Nanobody designs against the ATP23 protease of Taphrinales

The most distinctive residue of this site is an arginine on a target loop, which the starting nanobody surrounds with acidic, polar and aromatic side chains. The target is the mitochondrial inner membrane protease ATP23 from Taphrinales, and the binder is a VHH of 122 residues. All structures and outcomes here are predictions from a structural model, plausible but unverified by measurement.

Target sequence: MNPTGSPLEDYKKLSSFDQWLLSMNCLVGRASPNEQQQYRAWRDETYAQPMLDRCNKSRDFLLSSSPGVLFMLKELDKVGCGMTTEQITCGPCLSQKGGFHPDRGIRLCSNQATAQAEVEKTLMHELVHAFDRCRFKVDWRNPKHHACSEIRAASLSGECGWWREYKAGNTGVTGIARHHQACVRRRAARAVAANPAVKNLDEATFLVNSVFDSCFQDTRPFERIY

Starting binder sequence: QVQLQESGGGLVQAGGSLRLSCAVSGSTFSINEYGWYRQAPGKQREFVASIFTIGVTNYRDSVKGRFTISRDNAKNTVYLQMNSLKPEDTAVYYCNAADVNYGGGSFWESYWGQGTQVTVSS

A model of the two together, with the target as the first chain:
Amino acid sequence: MNPTGSPLEDYKKLSSFDQWLLSMNCLVGRASPNEQQQYRAWRDETYAQPMLDRCNKSRDFLLSSSPGVLFMLKELDKVGCGMTTEQITCGPCLSQKGGFHPDRGIRLCSNQATAQAEVEKTLMHELVHAFDRCRFKVDWRNPKHHACSEIRAASLSGECGWWREYKAGNTGVTGIARHHQACVRRRAARAVAANPAVKNLDEATFLVNSVFDSCFQDTRPFERIY
Amino acid sequence: QVQLQESGGGLVQAGGSLRLSCAVSGSTFSINEYGWYRQAPGKQREFVASIFTIGVTNYRDSVKGRFTISRDNAKNTVYLQMNSLKPEDTAVYYCNAADVNYGGGSFWESYWGQGTQVTVSS
């Protein structure tokens, strides 16, 4: 773990100059995993309340004004699993941008996604999980159920949209479509690799590929455009 | 596994105060958040307050300024101090512990207590 048992205490022992240098190394991608842990621990403590406040404001705006979010909330209501603002909460997380739990609702990770557009994509991702749980009785302990819901969530949330594929070096319309599916496969595999019933990323990738076509084509509650 | 035991509920007059306690036992190393939820008869369970192990708190708007969540690490106990109680605060209050980091964001594990009744008379 770390030699002193606390990444935050290790960060606080650094001189002001060394703290600045570590922060710069994190920004330019030169920080070691241990240095990144120290910086994140300090950031999460120092800016916890501002990040929480910002997340809450973004959530409230999205719940009142985002067409995608409003659509998903209405569709959840139709299937008997409506969600209230109190079931969509903000808070810090170690590494993920959000989560869904049938009993607690949706968590938006205030320290992992600060821009409202990223919070929107995260919220859309988790609303798809809520829909899958309610409509299809998804059991995330079952890796195939998990893989299917992750494929759908990554596809329908907009997190694999055009601009991200452009940044990845994709070109042309055919290239964009192929790289959209590659993005969906990649993100679903990473999520499934965290499932306790899955040994590693290779097994997660195999599972995702095994259900990809059927789950990717299933766009519910969105209608297909012919 | 984590076990949660609530206590401190009861009957109180409007404007009064109660302090709820949640004794936490078991393997807590993966828990990063504790919370209080409540459920009135015929209604859905609703969030009241939470506290992260790093000390950050969050509150339902209707209880801000009246309720305070706190944690005593030495006693492994989570508290909810409820002041200026109103009849609409009447509910069964549940303690919750969550490992929000489990499962890569697609799911996490949470644990619930059995609940303690709070009744606020007018």

Positions run sequentially along each chain, without an antibody numbering scheme. The arginine is target R104. Each design is made from, and compared with, the incumbent, meaning the best design so far.

Design 1. The edit is E to T at position 33, in CDR1, where the glutamate forms salt bridges with target R104 and R107. Predicted binding strength seems far lower than for the incumbent, which stays. The variant has no reliable placement on the target. Threonine is short and uncharged, so the likely cost is the acid that balances both arginines.

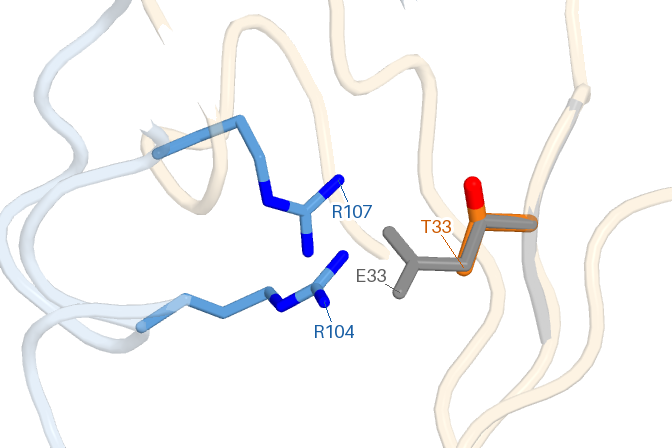
E to T at position 33, laid onto the incumbent's pose, with the old side chain gray, the new one orange and target R104 and R107 blue. Throughout, dashed lines are the polar contacts of just the one model drawn; some don't hold up in repeat predictions, and the text doesn't count them.

Design 2. Two CDR3 edits come together: G to A at position 103 and W to T at position 108. The glycine grazes target H146, A191 and A194, while the tryptophan lies against target G99, F100, H101, R104 and R107. With both in place, predicted binding falls, and neither is kept. The model finds no convincing pose. Losing a broad aromatic face is a plausible cause, but the added methyl at 103 may contribute too.

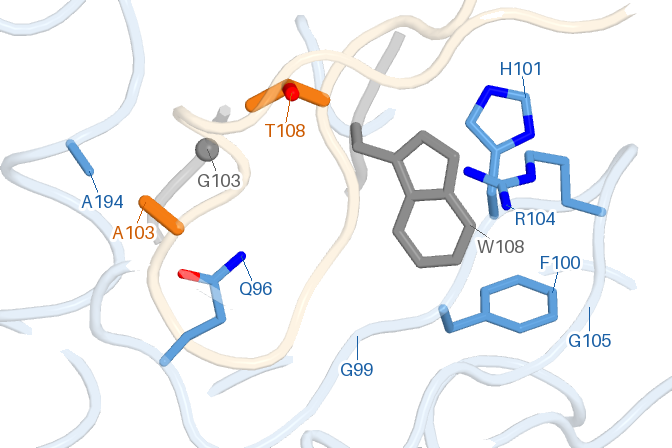
G to A at position 103 and W to T at position 108, with target residues including F100, H101, R104 and A194.

Design 3. The edit is N to A at position 101, in CDR3. The asparagine rests against target L94 and hydrogen-bonds to its backbone. The edit is predicted to destabilize the complex and is dropped. No dependable pose emerges. Alanine has neither the reach nor the polar tip of asparagine, and either could matter beside exposed backbone.

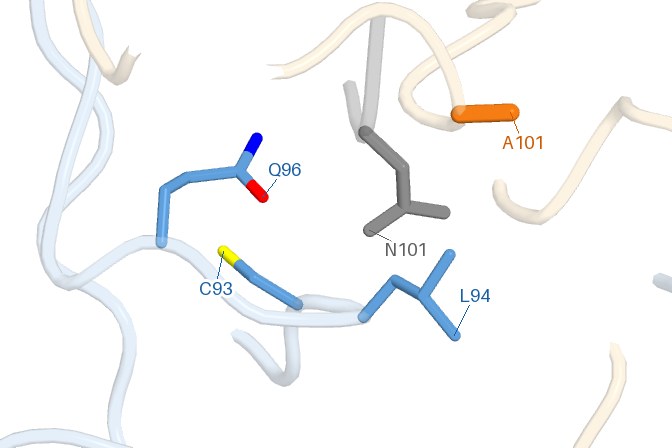
N to A at position 101, with target C93, L94 and Q96.

Design 4. The same asparagine, bonded to the backbone of target L94, now takes the edit N to S at position 101. Think of this as a predicted downgrade to binding, leaving the incumbent in place. The pose is again uncertain. Serine can form hydrogen bonds but is shorter, which suggests that polarity alone is insufficient here.

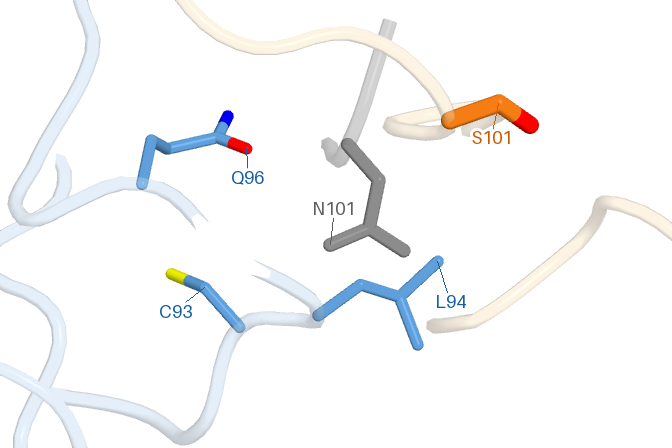
N to S at position 101, with target C93, L94 and Q96.

Design 5. The edit is S to G at position 106, in CDR3, where the serine hydrogen-bonds to target E150. Modelled binding seems weaker than for the incumbent, so the serine stays. The variant cannot be placed with confidence. Glycine removes a hydroxyl well suited to a carboxylate and also loosens the backbone, and either change could explain the loss.

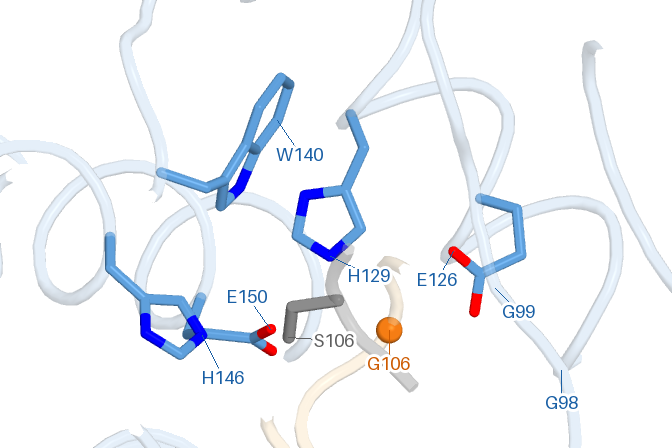
S to G at position 106, with target residues including E126, H129, H146 and E150.

Design 6. The edits are T to G at position 53, in CDR2, and G to P at position 105, in CDR3. The threonine has no lasting target contact, and the glycine only brushes target Q96, G98, G99 and F100. With the pair in place, predicted binding rises sharply, and this design becomes the incumbent. Binder G53 also makes no steady contact, while P105 lightly touches target G99, F100 and E126. Elsewhere, binder E46 and F47 come to rest on target E86 and T89, and binder N58 gains a hydrogen bond to target N56. Binder I54, F107 and W108 lose their packing on target P92, H146 and R104, respectively. The edited residues' own contacts do not explain the gain. Proline may stiffen CDR3, or glycine may let CDR2 relax, but neither edit is tested alone.

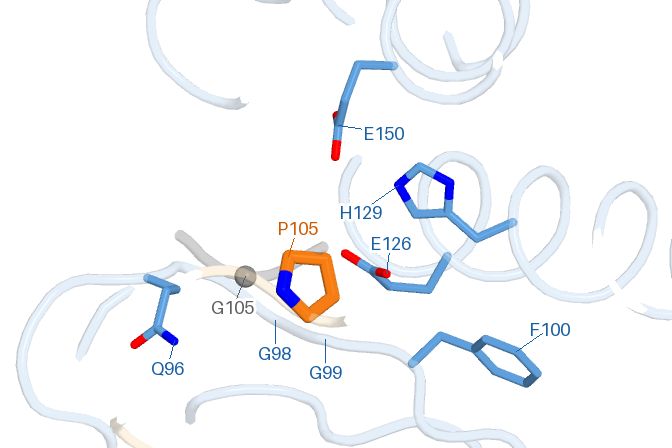
G to P at position 105, with target residues including G99, F100 and E126.

Design 7. The edit is F to V at position 107, in CDR3, where the ring sits against target W140, R141 and P196. The modelled complex is destabilized, and the edit is set aside. Valine keeps W140 and P196 but no longer reaches R141, and new packing by binder Y37 and W108 on target R104 does not compensate. This patch probably suits a large, flat side chain better than a small branched one.

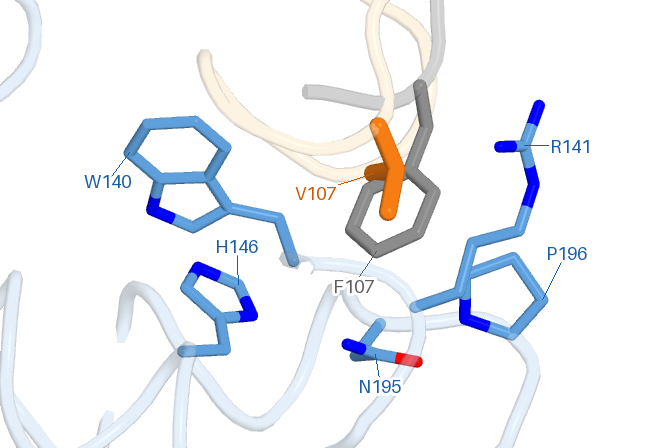
F to V at position 107, with target residues including W140, R141 and P196.

Design 8. The edit is N to S at position 58, in CDR2. The asparagine leans on target L52 and hydrogen-bonds to target N56 and the backbone of C90. Count this as a large downgrade to predicted binding, with the incumbent retained. No trustworthy pose results. An amide can donate and accept hydrogen bonds through separate atoms, and the shorter serine probably cannot bridge the target's helix and strand in that way.

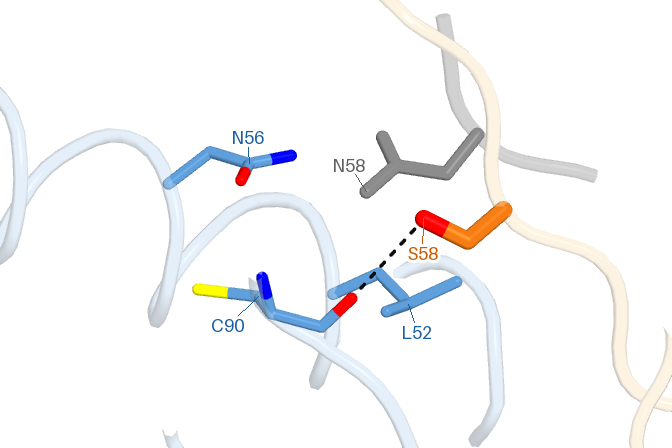
N to S at position 58, with target L52, N56 and C90.

Design 9. The edit is W to G at position 108, where the incumbent's tryptophan covers target F100, H101 and R107. Computed binding strength seems far below that of the incumbent, which holds. Glycine only skims H101, and the binder shifts. Its P105 moves against target H129, W140 and H146, while its F52, L-shaped against nothing new, loses target G91, and its V56 and N58 come away from target A48 and L52. A ring at 108 appears to seat the whole binder, including CDR2.

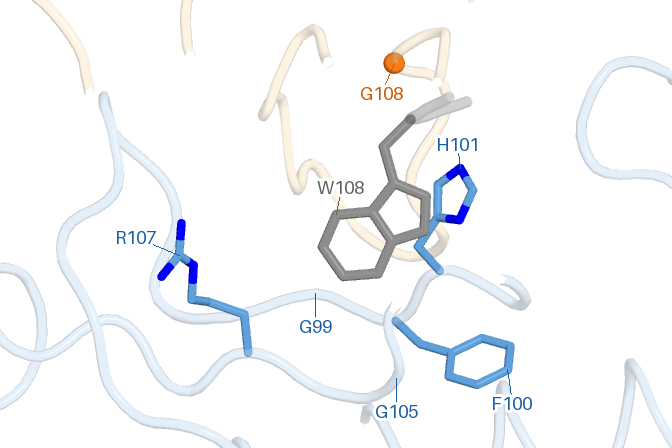
W to G at position 108, with target residues including F100, H101 and R107.

Design 10. The edit is N to G at position 101, where the asparagine still touches target L94 and bonds to its backbone. With glycine in place, predicted binding falls steeply, and the edit is discarded. The model settles on no clear pose. As with alanine and serine, a smaller residue fares poorly, and extra loop flexibility may add to the cost.

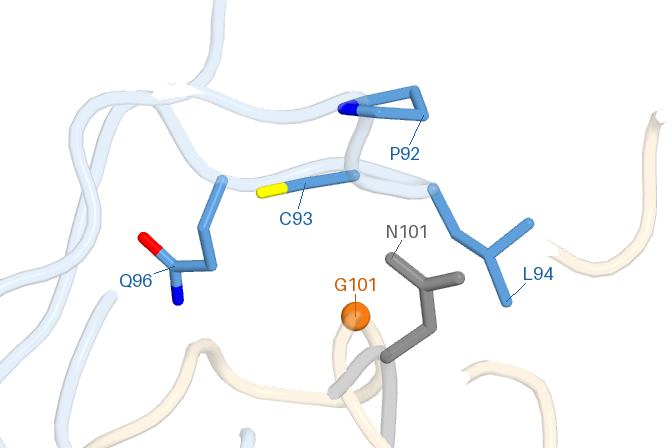
N to G at position 101, with target P92, C93, L94 and Q96.

Design 11. The edit is V to L at position 56, in CDR2, where valine packs only against target A48. The edit stabilizes the predicted complex and is carried forward in a new incumbent. Leucine keeps A48 and also reaches target Q49, L52 and P92. Its extra length likely fills a mostly nonpolar space between the helix and the proline.

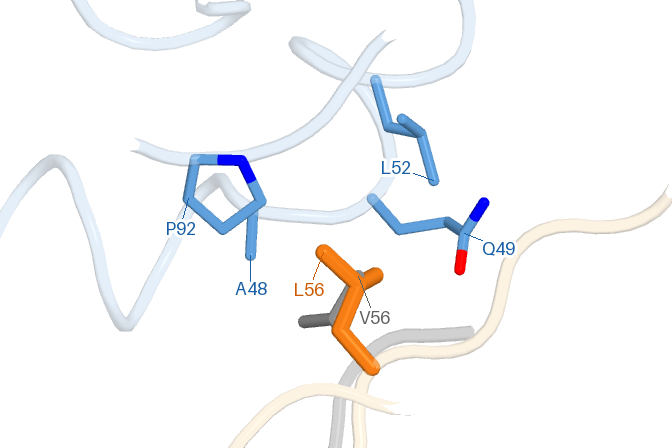
V to L at position 56, with target A48, Q49, L52 and P92.

Design 12. The edit is N to D at position 101. In the incumbent, the asparagine touches target C93 and L94 and bonds to the L94 backbone. Think of this as neutral for predicted binding, so the asparagine stays. Aspartate keeps those contacts and adds hydrogen bonds to target Q96 and the backbone of S95, while binder E46 ends up near the like-charged target E86. That repulsion, or the cost of shielding a new charge from water, may offset the added bonds. Since aspartate succeeds in matching asparagine where smaller residues do not, their shared size and shape seem important.

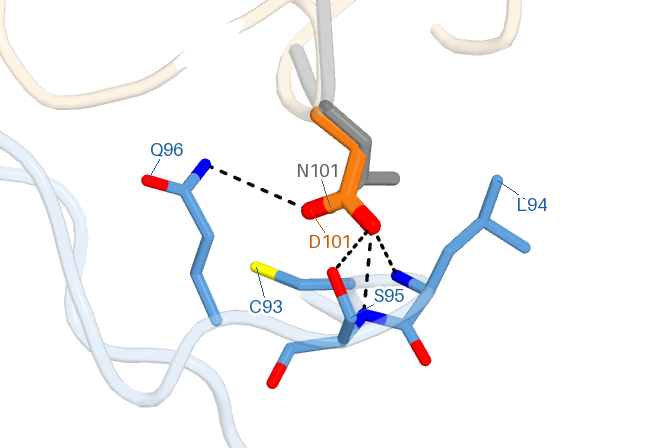
N to D at position 101, with target C93, L94, S95 and Q96.

Design 13. Two CDR3 edits are combined: N to D at position 101 and E to N at position 109. The asparagine contacts target C93 and L94, while the glutamate has no persistent partner in the incumbent. Predicted binding strength seems level with the incumbent's, and neither edit is adopted. Neither new residue holds a steady target contact. The contacts do not explain why losing L94 costs so little. Position 101 may matter partly through the shape it gives CDR3.

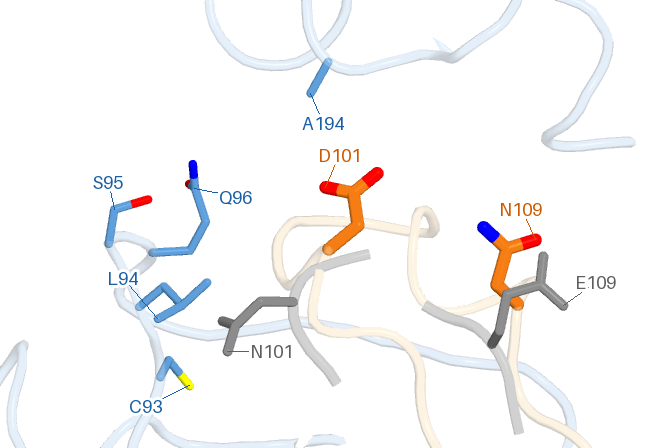
N to D at position 101 and E to N at position 109, with target residues including C93, L94, S95 and Q96.

Design 14. The edit is F to P at position 52, in CDR2, where the ring lies on target G91 and P92. With proline in place, expected binding drops heavily, and the incumbent stands. The variant has no credible pose. Glycine and proline offer a surface that suits an aromatic face. The edit removes that face and may also distort the binder's backbone.

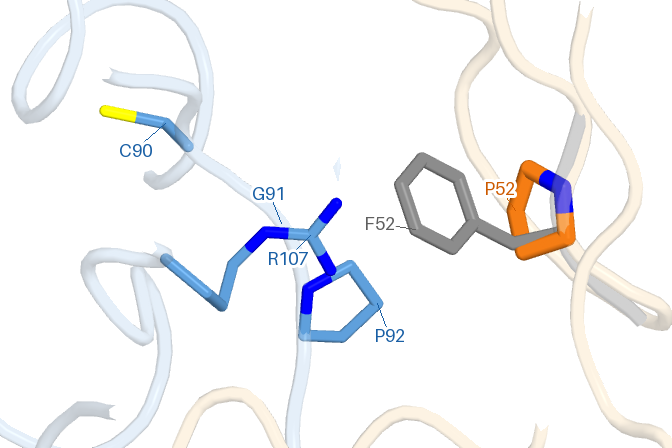
F to P at position 52, laid onto the incumbent's pose, with target C90, G91, P92 and R107.

Design 15. The edit is W to F at position 108, where the tryptophan contacts target F100, H101 and R107. The edit is predicted to stabilize the complex, and this design takes over as the incumbent. Phenylalanine keeps those partners and adds target G99 and R104. Binder F47, Y102 and P105 also gain packing on target E86, P196 and A191, respectively. Read alongside the glycine variant, this suggests that the site wants a ring and that the smaller one fits more snugly.

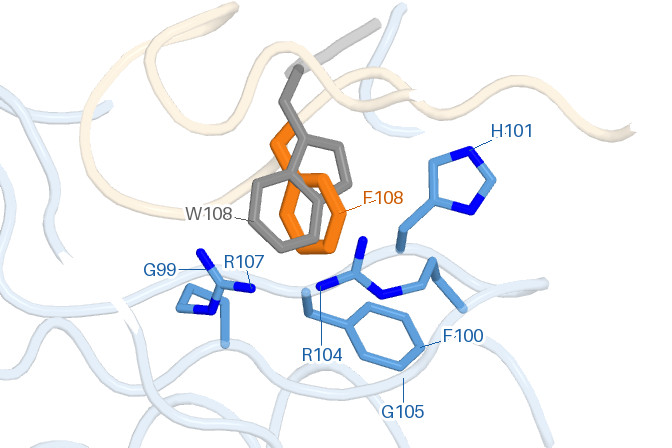
W to F at position 108, with target residues including G99, F100, H101, R104 and R107.

The best design overall is design 15, which carries T to G at position 53, V to L at position 56, G to P at position 105 and W to F at position 108. It is predicted to bind far better than the starting nanobody, with a confidently modelled interface.

Final binder sequence: QVQLQESGGGLVQAGGSLRLSCAVSGSTFSINEYGWYRQAPGKQREFVASIFGIGLTNYRDSVKGRFTISRDNAKNTVYLQMNSLKPEDTAVYYCNAADVNYGGPSFFESYWGQGTQVTVSS

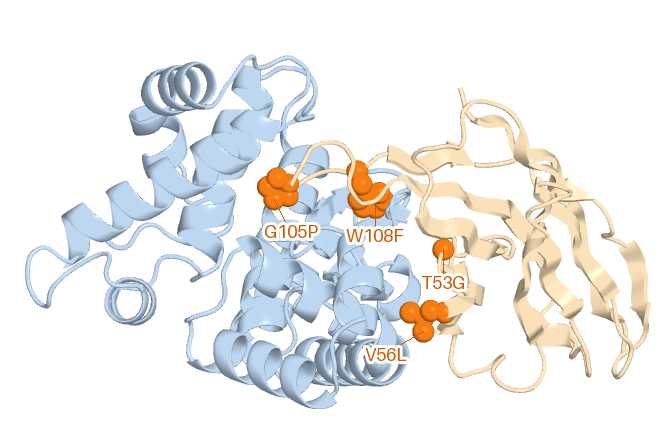
The whole final complex, with the target pale blue, the binder pale orange and the side chains that differ from the start as orange spheres.

The predictions favor a binder that meets target R104 and R107 with an acid at position 33 and an aromatic ring at 108, preferably phenylalanine, which also covers target F100 and H101. In CDR2 they favor phenylalanine at 52 over target G91 and P92, leucine at 56 against target A48 and L52, and asparagine at 58 toward target N56. In CDR3 they favor asparagine or aspartate at 101, serine at 106 toward target E150, and a large aromatic at 107 beside target W140. Glycine at 53 and proline at 105 are supported only as a pair. The edits to avoid, on these predictions, are those that remove the charge at 33, replace the rings at 52, 107 or 108 with small residues, or shorten the polar side chains at 58, 101 and 106.